# Designing a minibinder for a Nocardia DUF4253 protein

The target is a DUF4253 domain-containing protein from Nocardia.

Target sequence: MNTVYRTWDWPADAARLAERLVADLPALELDFIPISLERLEAELLRRFSDPAQLTAPEARTWYEGASAYFGEVMVRGWGKWGWSTEWDDTDPPEVMPPEETDLEPLSPWEAVLRAVSSRTGDELITVWCRWDDAMMDWVAESVEDADWEPYQDAD

Starting binder: SFEKMSSEEYRKRARELLEESYELVEFVNPKAREVLEWVLEKFREQDVNVYSLERLLEIIKKLA

Here is the predicted structure of the unmutated complex.
């Protein structure tokens, strides 16, 4: 079984896989800025008509690269790779949301498959925006809750 | 919203927003400032969150 997801340093491996995709696709200008997710998704839809094509062995480099790239964009935002050297080799790593939110962990692999199956063109960027909105909502609520305690004179 | 921006334009805008936010957060009440400084440090580490920085700066401006 291929266990590339389970290397001793998955965050470093994910970064390398993402950079390889970037180098392979210079016309897409994959710059890890969230709007680039629309360009990546458009290319996924152009290349793959259904998710079975993406999970086929001949598409493995594309599938791994796109998933790692999306995960890296999320991690450069509010996400964090959930992995460890003690992790079971059979489960792919997930991107964990900030503890401050009620968001669910993200599988970039499932998201890329869903982007291809749904064919909306905005699956990936929508996930990023949802996480960003949730975190900023938490910030806004936290500063409202941090309104000053009534000031008391020291007299 | 995500307007089309070059990577250089994006990073420059993020730095400008972050700098202004750090200048103003000193005038926010101490309890809210603690939260905002924590968030600003996260943005400094991740330098690609222009949309959130614009929203954060608006929050800081209302409180400062």
């Amino acid at each position: 079984m291929n266990t590339v997801y389970r290397t001793w340093d998955w965050p470093a491996d994910a970064a390398r896989l993402a950079e390889r995709l970037v180098a392979d696709l210079p016309a897409l200008e994959l710059d890890f800025i969230p709007i680039s997710l629309e360009r990546l998704e458009a290319e996924l839809l152009r290349r793959f008509s259904d998710p079975a094509q993406l999970t086929a062995p001949e598409a493995r480099t594309w599938y791994e690269g796109a998933s790692a790239y999306f995960g890296e964009v999320m991690v450069r935002g509010w996400g964090k790779w959930g992995w460890s050297t003690e992790w079971d080799d059979t489960d792919p790593p997930e991107v964990m949301p900030p503890e401050e939110t009620d968001l669910e962990p993200l599988s970039p692999w499932e998201a890329v498959l869903r982007a291809v199956s749904s064919r909306t063109g905005d699956e990936l960027i929508t996930v990023w925006c949802r996480w960003d909105d949730a975190m900023m909502d938490w910030v806004a609520e936290s500063v409202e809750d941090a309104d000053w305690e009534p000031y008391q004179d020291a007299d | 919203s995500f307007e089309k921006m070059s990577s250089e334009e994006y990073r420059k805008r993020a730095r400008e927003l972050l700098e202004e936010s750090y200048e103003l957060v000193e005038f926010v009440n101490p309890k809210a400032r603690e939260v905002l400084e924590w968030v600003l440090e996260k943005f400094r580490e991740q330098d690609v969150n222009v949309y959130s920085l614009e929203r954060l700066l608006e929050i800081i401006k209302k409180l400062a």

All structures and effects on binding here are computed from a model of the interface, not measured.

## Design 1

Binder Leu36 and Leu63 touch target Val143, while binder Val39 and Ile59 meet target Val139 and Ala140, respectively. How do the binder swaps p.Leu36Ile, p.Val39Ala, p.Ile59Leu and p.Leu63Met affect binding?

Prediction: Neutral. The starting binder remains the current lead.

All four positions keep their partners, although binder Ala32 and Val35 lose some contact. This greasy stretch of target helix seems to tolerate modest reshaping among nonpolar side chains.

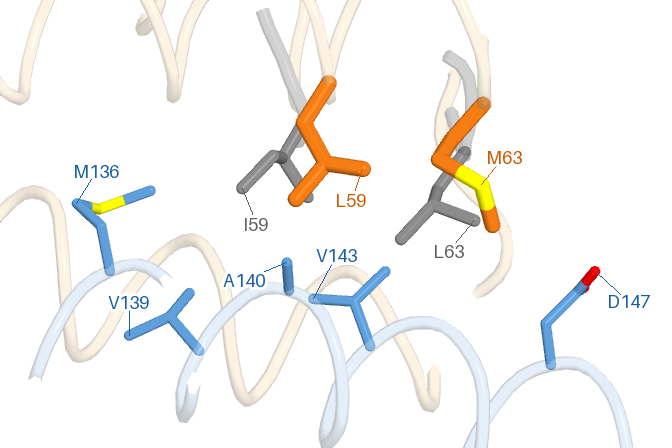
Swaps p.Ile59Leu and p.Leu63Met, with old side chains in gray, new ones in orange, and target residues including Ala140, Val143 and Asp147 in blue. Dashes in these pictures mark polar contacts in a single prediction; the text follows the consensus of the predictions, so the two can differ.

## Design 2

Val35, in the binder's second helix, nestles against target Trp138, Ser142 and Val143. Is p.Val35Ala an improvement on the current lead?

Prediction: No, a step backward.

Alanine only grazes target Ser142, and binder Leu56 and Ile59 also lose contacts. Valine's branched side chain probably fills space that a lone methyl group cannot.

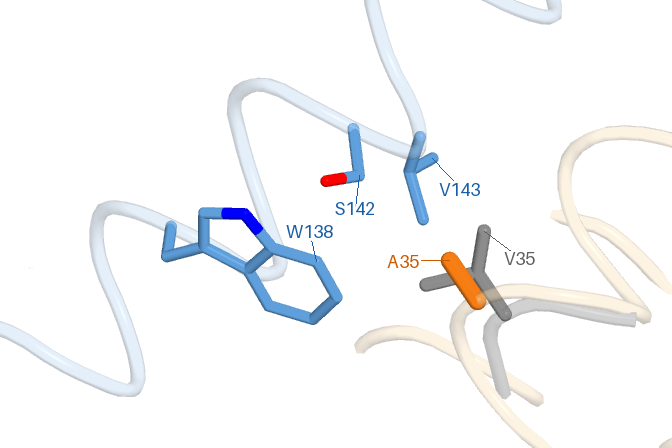
Swap p.Val35Ala beside target Trp138, Ser142 and Val143.

## Design 3

Consider p.Ala32Val, p.Val35Asp, p.Phe43Met and p.Ser52Asn. Binder Ala32 and Val35 share target Val143, binder Phe43 touches target Trp78 and Met136, and binder Ser52 hydrogen-bonds to target Asp132. Do the swaps raise, lower or preserve binding?

Prediction: They lower it sharply.

Binder Met43 and Asn52 keep the old partners, but Val32 scarcely reaches the target and Asp35 has no lasting contact. Placing a charge against a largely nonpolar patch is a plausible cause, though it is not tested alone.

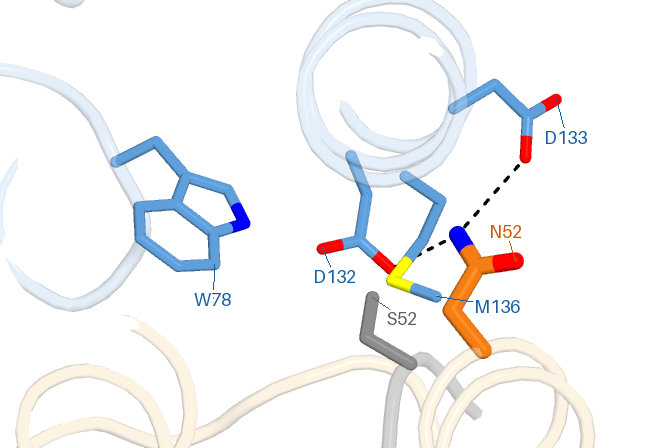
Swap p.Ser52Asn with target Trp78, Asp132, Asp133 and Met136.

## Design 4

Binder loop residue Asn29 brushes target Ala146, binder Leu36 and Val39 cover target Val143 and Val139, and binder Arg55 forms a salt bridge with target Asp137. Which label fits p.Asn29Tyr, p.Leu36Lys, p.Val39Glu and p.Arg55Gln together: beneficial, detrimental or neutral?

Prediction: Strongly detrimental.

The binder cannot be placed reliably, so its new contacts are unknown. Burying charges against the target's valines is probably costly, and glutamine cannot form a salt bridge.

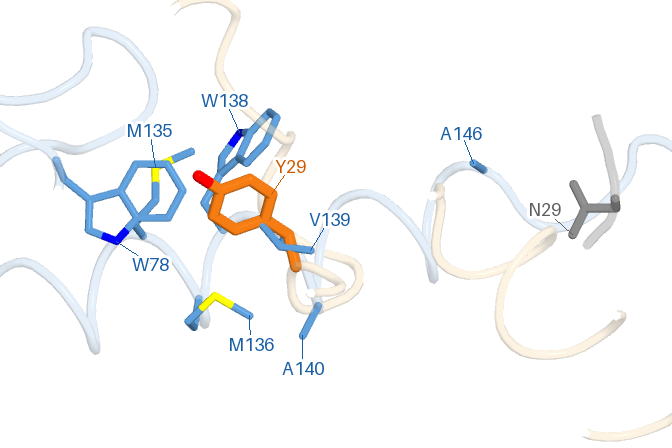
Swap p.Asn29Tyr, overlaid on the current lead's pose, with target residues including Trp138, Val139 and Ala146.

## Design 5

Leu36, in the binder's second helix, rests on target Val143. What is the effect of p.Leu36Asn on binding?

Prediction: Negative, by a wide margin.

No dependable bound arrangement emerges. Asparagine is close to leucine in size but needs hydrogen-bond partners, which suggests that nonpolar character matters here, for the interface or for the binder's own fold.

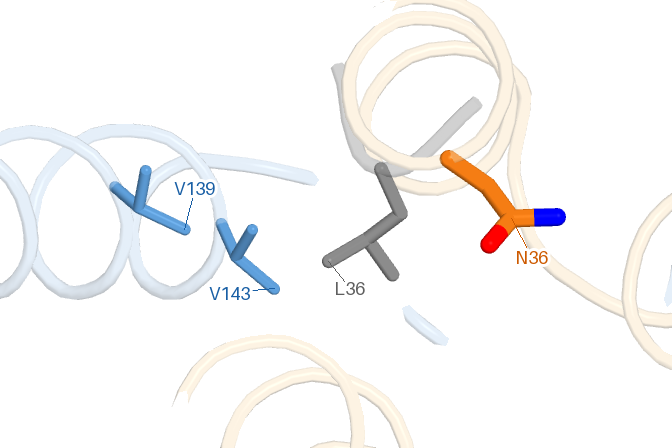
Swap p.Leu36Asn near target Val139 and Val143.

## Design 6

Binder Phe2 has no stable target partner. Binder Ala32 meets target Val143, binder Val39 meets target Val139, and binder Phe43 spans target Trp78 and Met136. Would p.Phe2Leu, p.Ala32Ile, p.Val39Met and p.Phe43Met improve on the current lead?

Prediction: No, they set it back.

Binder Met39 additionally reaches target Trp78 and Met135, but binder Met43 loses target Met136, and binder Ile32 and Leu36 come away from target Val143. Extra bulk along the second helix may disturb its fit.

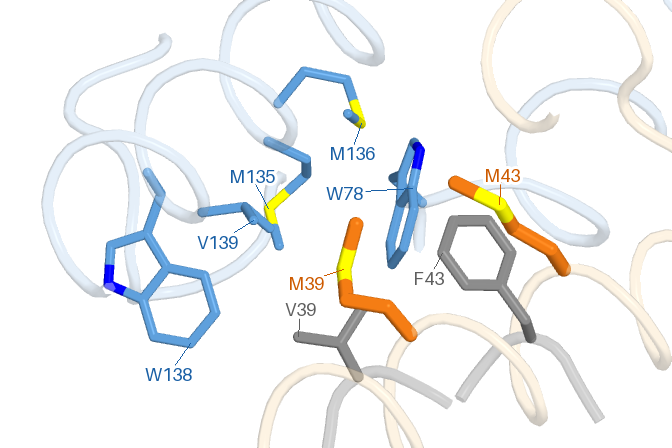
Swaps p.Val39Met and p.Phe43Met among target Trp78, Met135, Met136 and Val139.

## Design 7

Consider p.Ser7Glu, p.Tyr10Phe, p.Tyr51Leu and p.Leu63Arg. Binder Ser7 skims target Asp31 and Ile33, and binder Tyr10 leans on that isoleucine. Binder Tyr51 has no steady partner, while binder Leu63 touches target Val143. Does binding rise, fall or hold?

Prediction: It falls steeply.

Binder Arg63 gains a salt bridge to target Glu144, and binder Leu51 reaches target Trp128. However, binder Leu36 and Val39 leave the target's valines, a loss that may outweigh those gains. No single swap can be blamed.

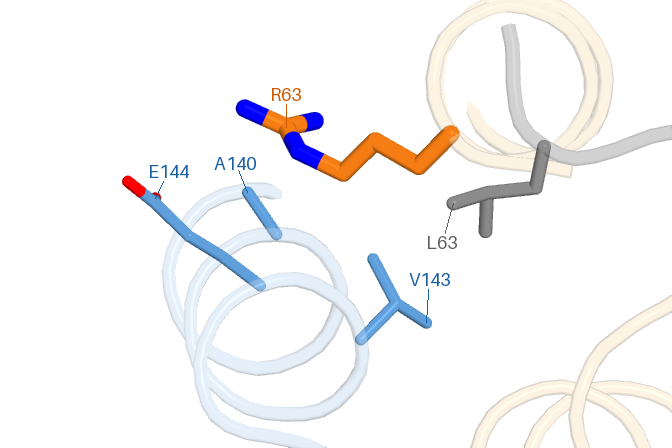
Swap p.Leu63Arg beside target Ala140, Val143 and Glu144.

## Design 8

In the binder's loops, Ser6 makes no lasting contact and Val48 grazes target Pro34 and Arg76. Binder Val35 and Val39 line the target helix around Trp138 and Val139. Choose a label for p.Ser6Leu, p.Val35Ala, p.Val39Ile and p.Val48Ala: beneficial, detrimental or neutral?

Prediction: Highly detrimental.

Binder Ile39 adds contact with target Trp78, but binder Ala35 hardly reaches target Ser142. Since p.Val35Ala is unfavorable alone, it likely explains part of the drop.

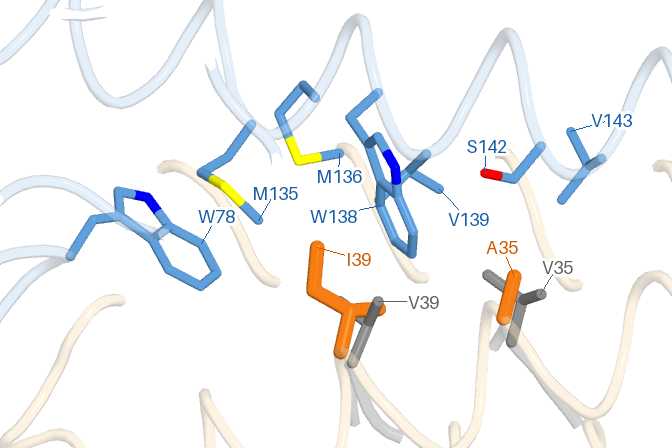
Swaps p.Val39Ile and p.Val35Ala with target Trp78, Trp138, Val139 and Ser142.

## Design 9

Binder Val48 lies in a loop, just within reach of target Pro34 and Arg76. What does p.Val48Asp do to binding?

Prediction: Neutral. The swap is not kept.

Aspartate finds no steady partner, and binder Lys31 loses its salt bridge to target Glu149. A charge is probably acceptable at this edge because it can stay in water.

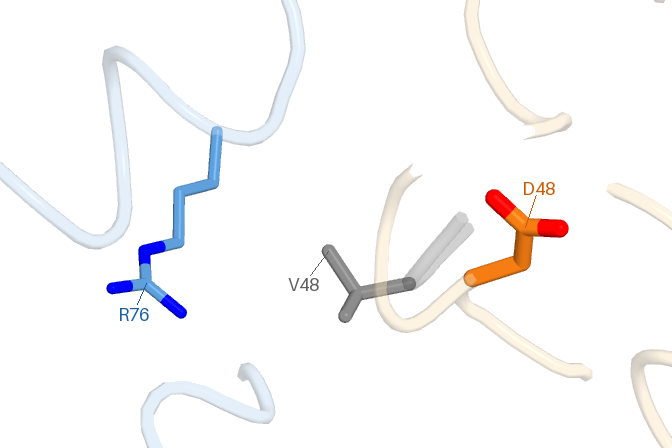
Swap p.Val48Asp near target Arg76.

## Design 10

Ser52, in the binder's third helix, hydrogen-bonds to target Asp132 and touches target Met136. Does p.Ser52Gly improve on the current lead?

Prediction: Yes, a large improvement. This design becomes the current lead.

Glycine bonds to target Asp132 through its backbone. Binder Gln46 moves from target Arg76 to Trp78, and binder Val48 gains target Ile33. Removing the side chain may let this end of the helix and the adjoining loop settle more snugly.

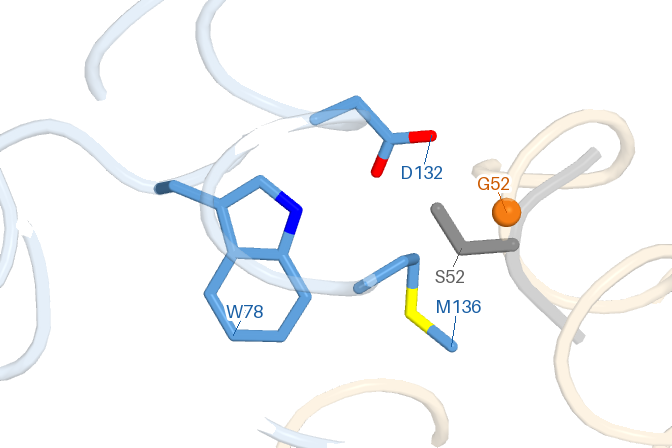
Swap p.Ser52Gly with target Trp78, Asp132 and Met136.

## Design 11

Consider p.Glu3Lys, p.Ala32Gly, p.Lys42Arg and p.Asn49Met. Binder Glu3 brushes target Ile35, while binder Ala32 and Lys42 meet target Val143 and Trp78, respectively. Binder Asn49 touches target Trp128 and hydrogen-bonds to target Asp132. Is binding raised, lowered or preserved?

Prediction: Lowered.

Binder Met49 spreads across target Pro34, Ile125, Trp128 and Cys129, and binder Arg42 bonds to the target backbone. Yet the hydrogen bond from position 49 disappears, and binder Gly32 retains only faint contact. Those losses, or glycine's tendency to loosen helices, could be responsible.

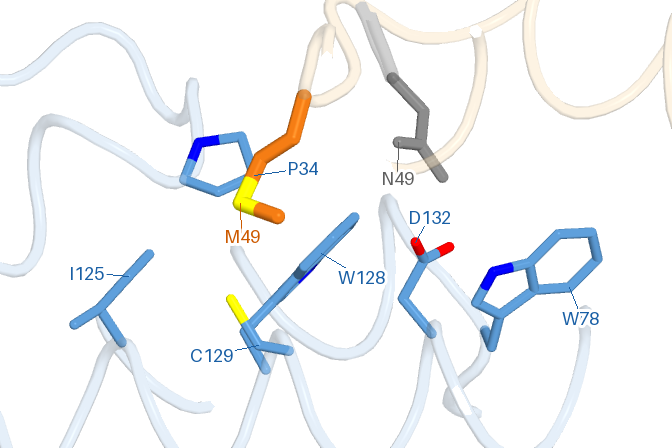
Swap p.Asn49Met among target Pro34, Ile125, Trp128, Cys129 and Asp132.

## Design 12

Binder Ser7 and Gly52 hydrogen-bond to target Asp31 and Asp132, respectively, while binder Leu36 and Lys42 lie against target Val143 and Trp78. Are p.Ser7Asp, p.Leu36Phe, p.Lys42Met and p.Gly52Phe together beneficial, detrimental or neutral?

Prediction: Detrimental.

Binder Phe52 touches target Trp78, Asp132, Met135 and Met136, but the binder shifts, and its Val39 and Phe43 lose contacts. The ring may act as a wedge. Binder Asp7 also loses the bond to target Asp31, perhaps through charge repulsion.

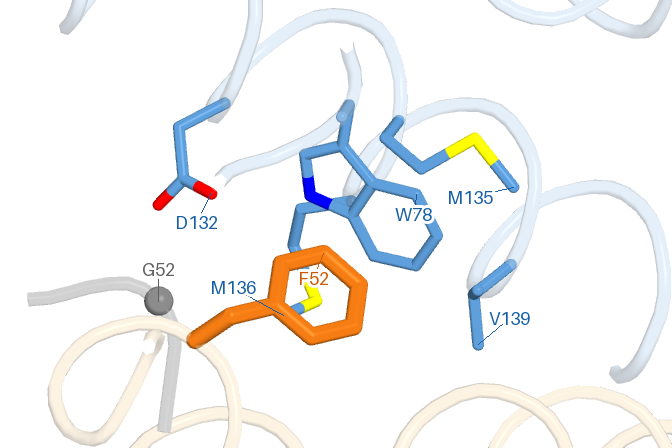
Swap p.Gly52Phe with target Trp78, Asp132, Met135 and Met136.

## Design 13

Binder Ser7 and Asn49 hydrogen-bond to target Asp31 and Asp132, respectively, and binder Ala32 and Leu56 contact target Val143 and Met136. What effect do p.Ser7Lys, p.Ala32Ile, p.Asn49Lys and p.Leu56Met have on binding?

Prediction: Strongly negative.

Binder Lys49 forms a salt bridge with target Asp132, but binder Val35 loses target Ser142 and Val143. The larger binder Ile32, one helical turn away, may prop that valine off the surface, although the swaps' effects cannot be separated.

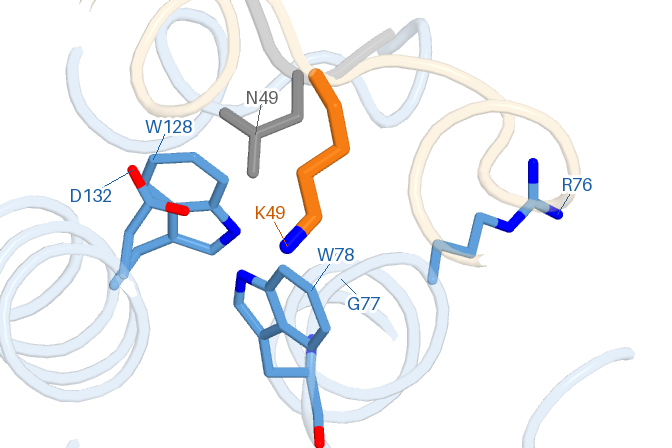
Swap p.Asn49Lys near target Trp78, Trp128 and Asp132.

## Design 14

Gln46, late in the binder's second helix, hydrogen-bonds to the backbone of target Gly77 and lies against target Trp78. Is p.Gln46Leu an advance on the current lead?

Prediction: No, a step backward.

Leucine touches target Arg76 and Gly77, but gives up the tryptophan contact and the hydrogen bond. This patch of target backbone apparently prefers a polar partner.

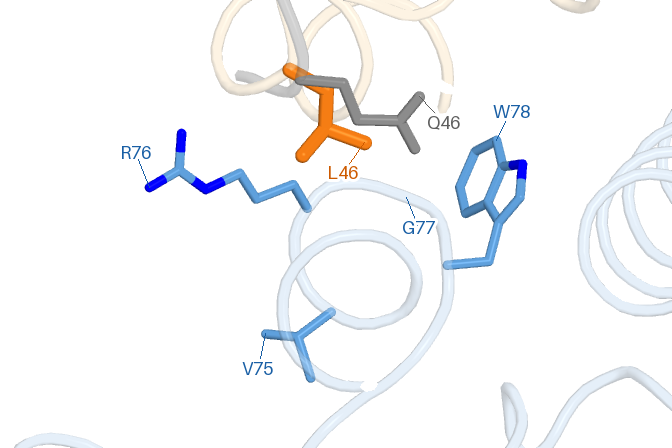
Swap p.Gln46Leu beside target Val75, Arg76, Gly77 and Trp78.

## Design 15

Consider p.Tyr10Glu, p.Lys31Leu, p.Val39Tyr and p.Tyr51Arg. Binder Tyr10 and Val39 cover target Ile33 and Val139, binder Lys31 pairs with target Glu149, and binder Tyr51 skims target Cys129, Asp132 and Asp133. Do these swaps raise, lower or preserve binding?

Prediction: They lower it greatly.

The modelled complex is too uncertain for its contacts to be read. Crowding by binder Tyr39 and a new charge beside target Ile33 are both possible causes.

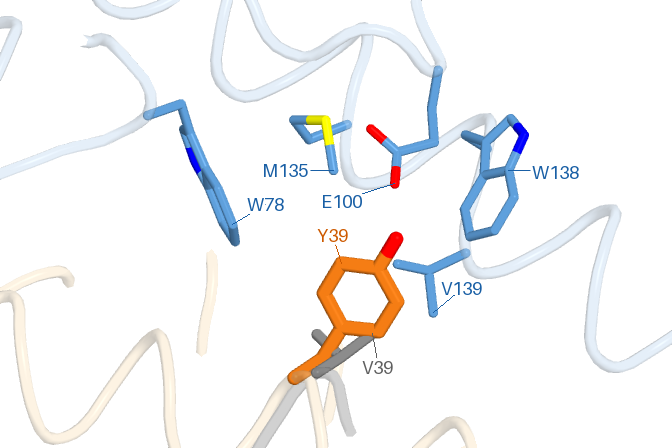
Swap p.Val39Tyr with target Trp78, Met135, Trp138 and Val139.

## Design 16

Glu19, in the binder's first helix, has no steady target contact. Binder Lys42, Val48 and Leu63 touch target Trp78, Ile33 and Val143, respectively, with the leucine also reaching target Asp147. Which label suits p.Glu19Ala, p.Lys42Arg, p.Val48Asp and p.Leu63Ala: beneficial, detrimental or neutral?

Prediction: Beneficial. All four swaps join the current lead.

Binder Arg42 and Asp48 keep the old partners, while Ala63 mostly withdraws. Binder Tyr51 now lies against target Asp132 and hydrogen-bonds to target Asp133, although binder Ser7 and Gly52 lose their hydrogen bonds. These mixed changes do not clearly explain the gain, and no one swap can take the credit.

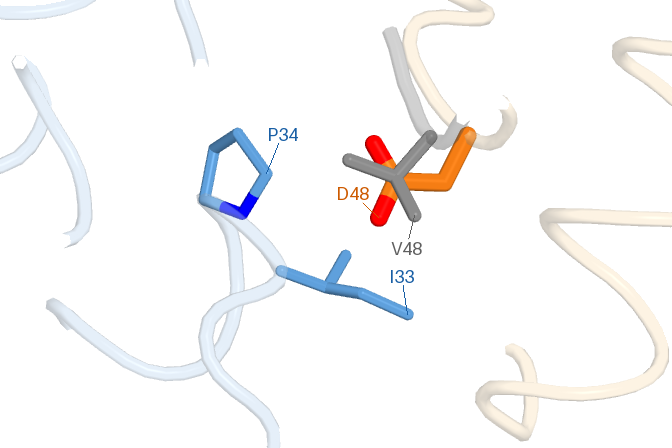
Swap p.Val48Asp beside target Ile33 and Pro34.

## What the predictions favor

Design 16 is the best overall, with predicted binding far better than the starting binder's. It carries p.Ser52Gly together with p.Glu19Ala, p.Lys42Arg, p.Val48Asp and p.Leu63Ala.

Final binder: SFEKMSSEEYRKRARELLAESYELVEFVNPKAREVLEWVLERFREQDDNVYGLERLLEIIKKAA

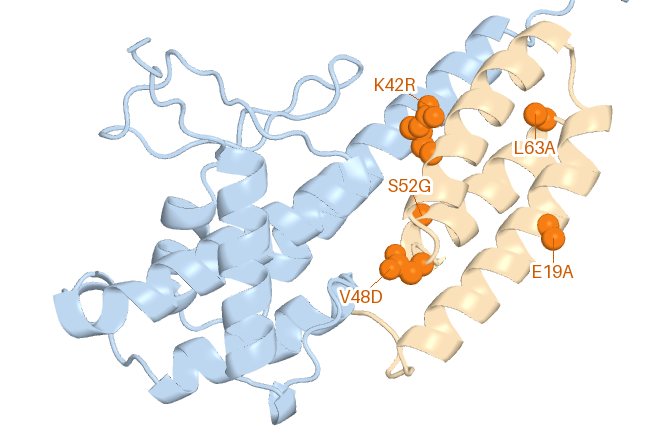
The whole final complex, with the target pale blue, the binder pale orange, and side chains that differ from the start as orange spheres.

The predictions favor a closely fitted nonpolar face against target Trp78 and the target helix from Met135 to Val143. Binder Ala32, Val35, Leu36, Trp38, Val39, Phe43, Leu56 and Ile59 supply it. Single swaps support valine's bulk at position 35 and a hydrophobic side chain at 36. Combined swaps suggest, less firmly, keeping 32 and 39 small and 43 aromatic.

Opposite target Asp132, the clearest preference is glycine at binder position 52. Nearby, the predictions favor a hydrogen-bonding side chain at binder Gln46, facing target Gly77. The best design also pairs binder Asn49, Tyr51 and Arg55 with target Asp132, Asp133 and Asp137, respectively. Binder positions 48 and 63 appear more forgiving.

The changes to avoid, by these predictions, are polar or charged residues in the middle of the nonpolar face and added bulk at binder positions 32, 39 or 52. New contacts seem to be worth little when they displace the central packing.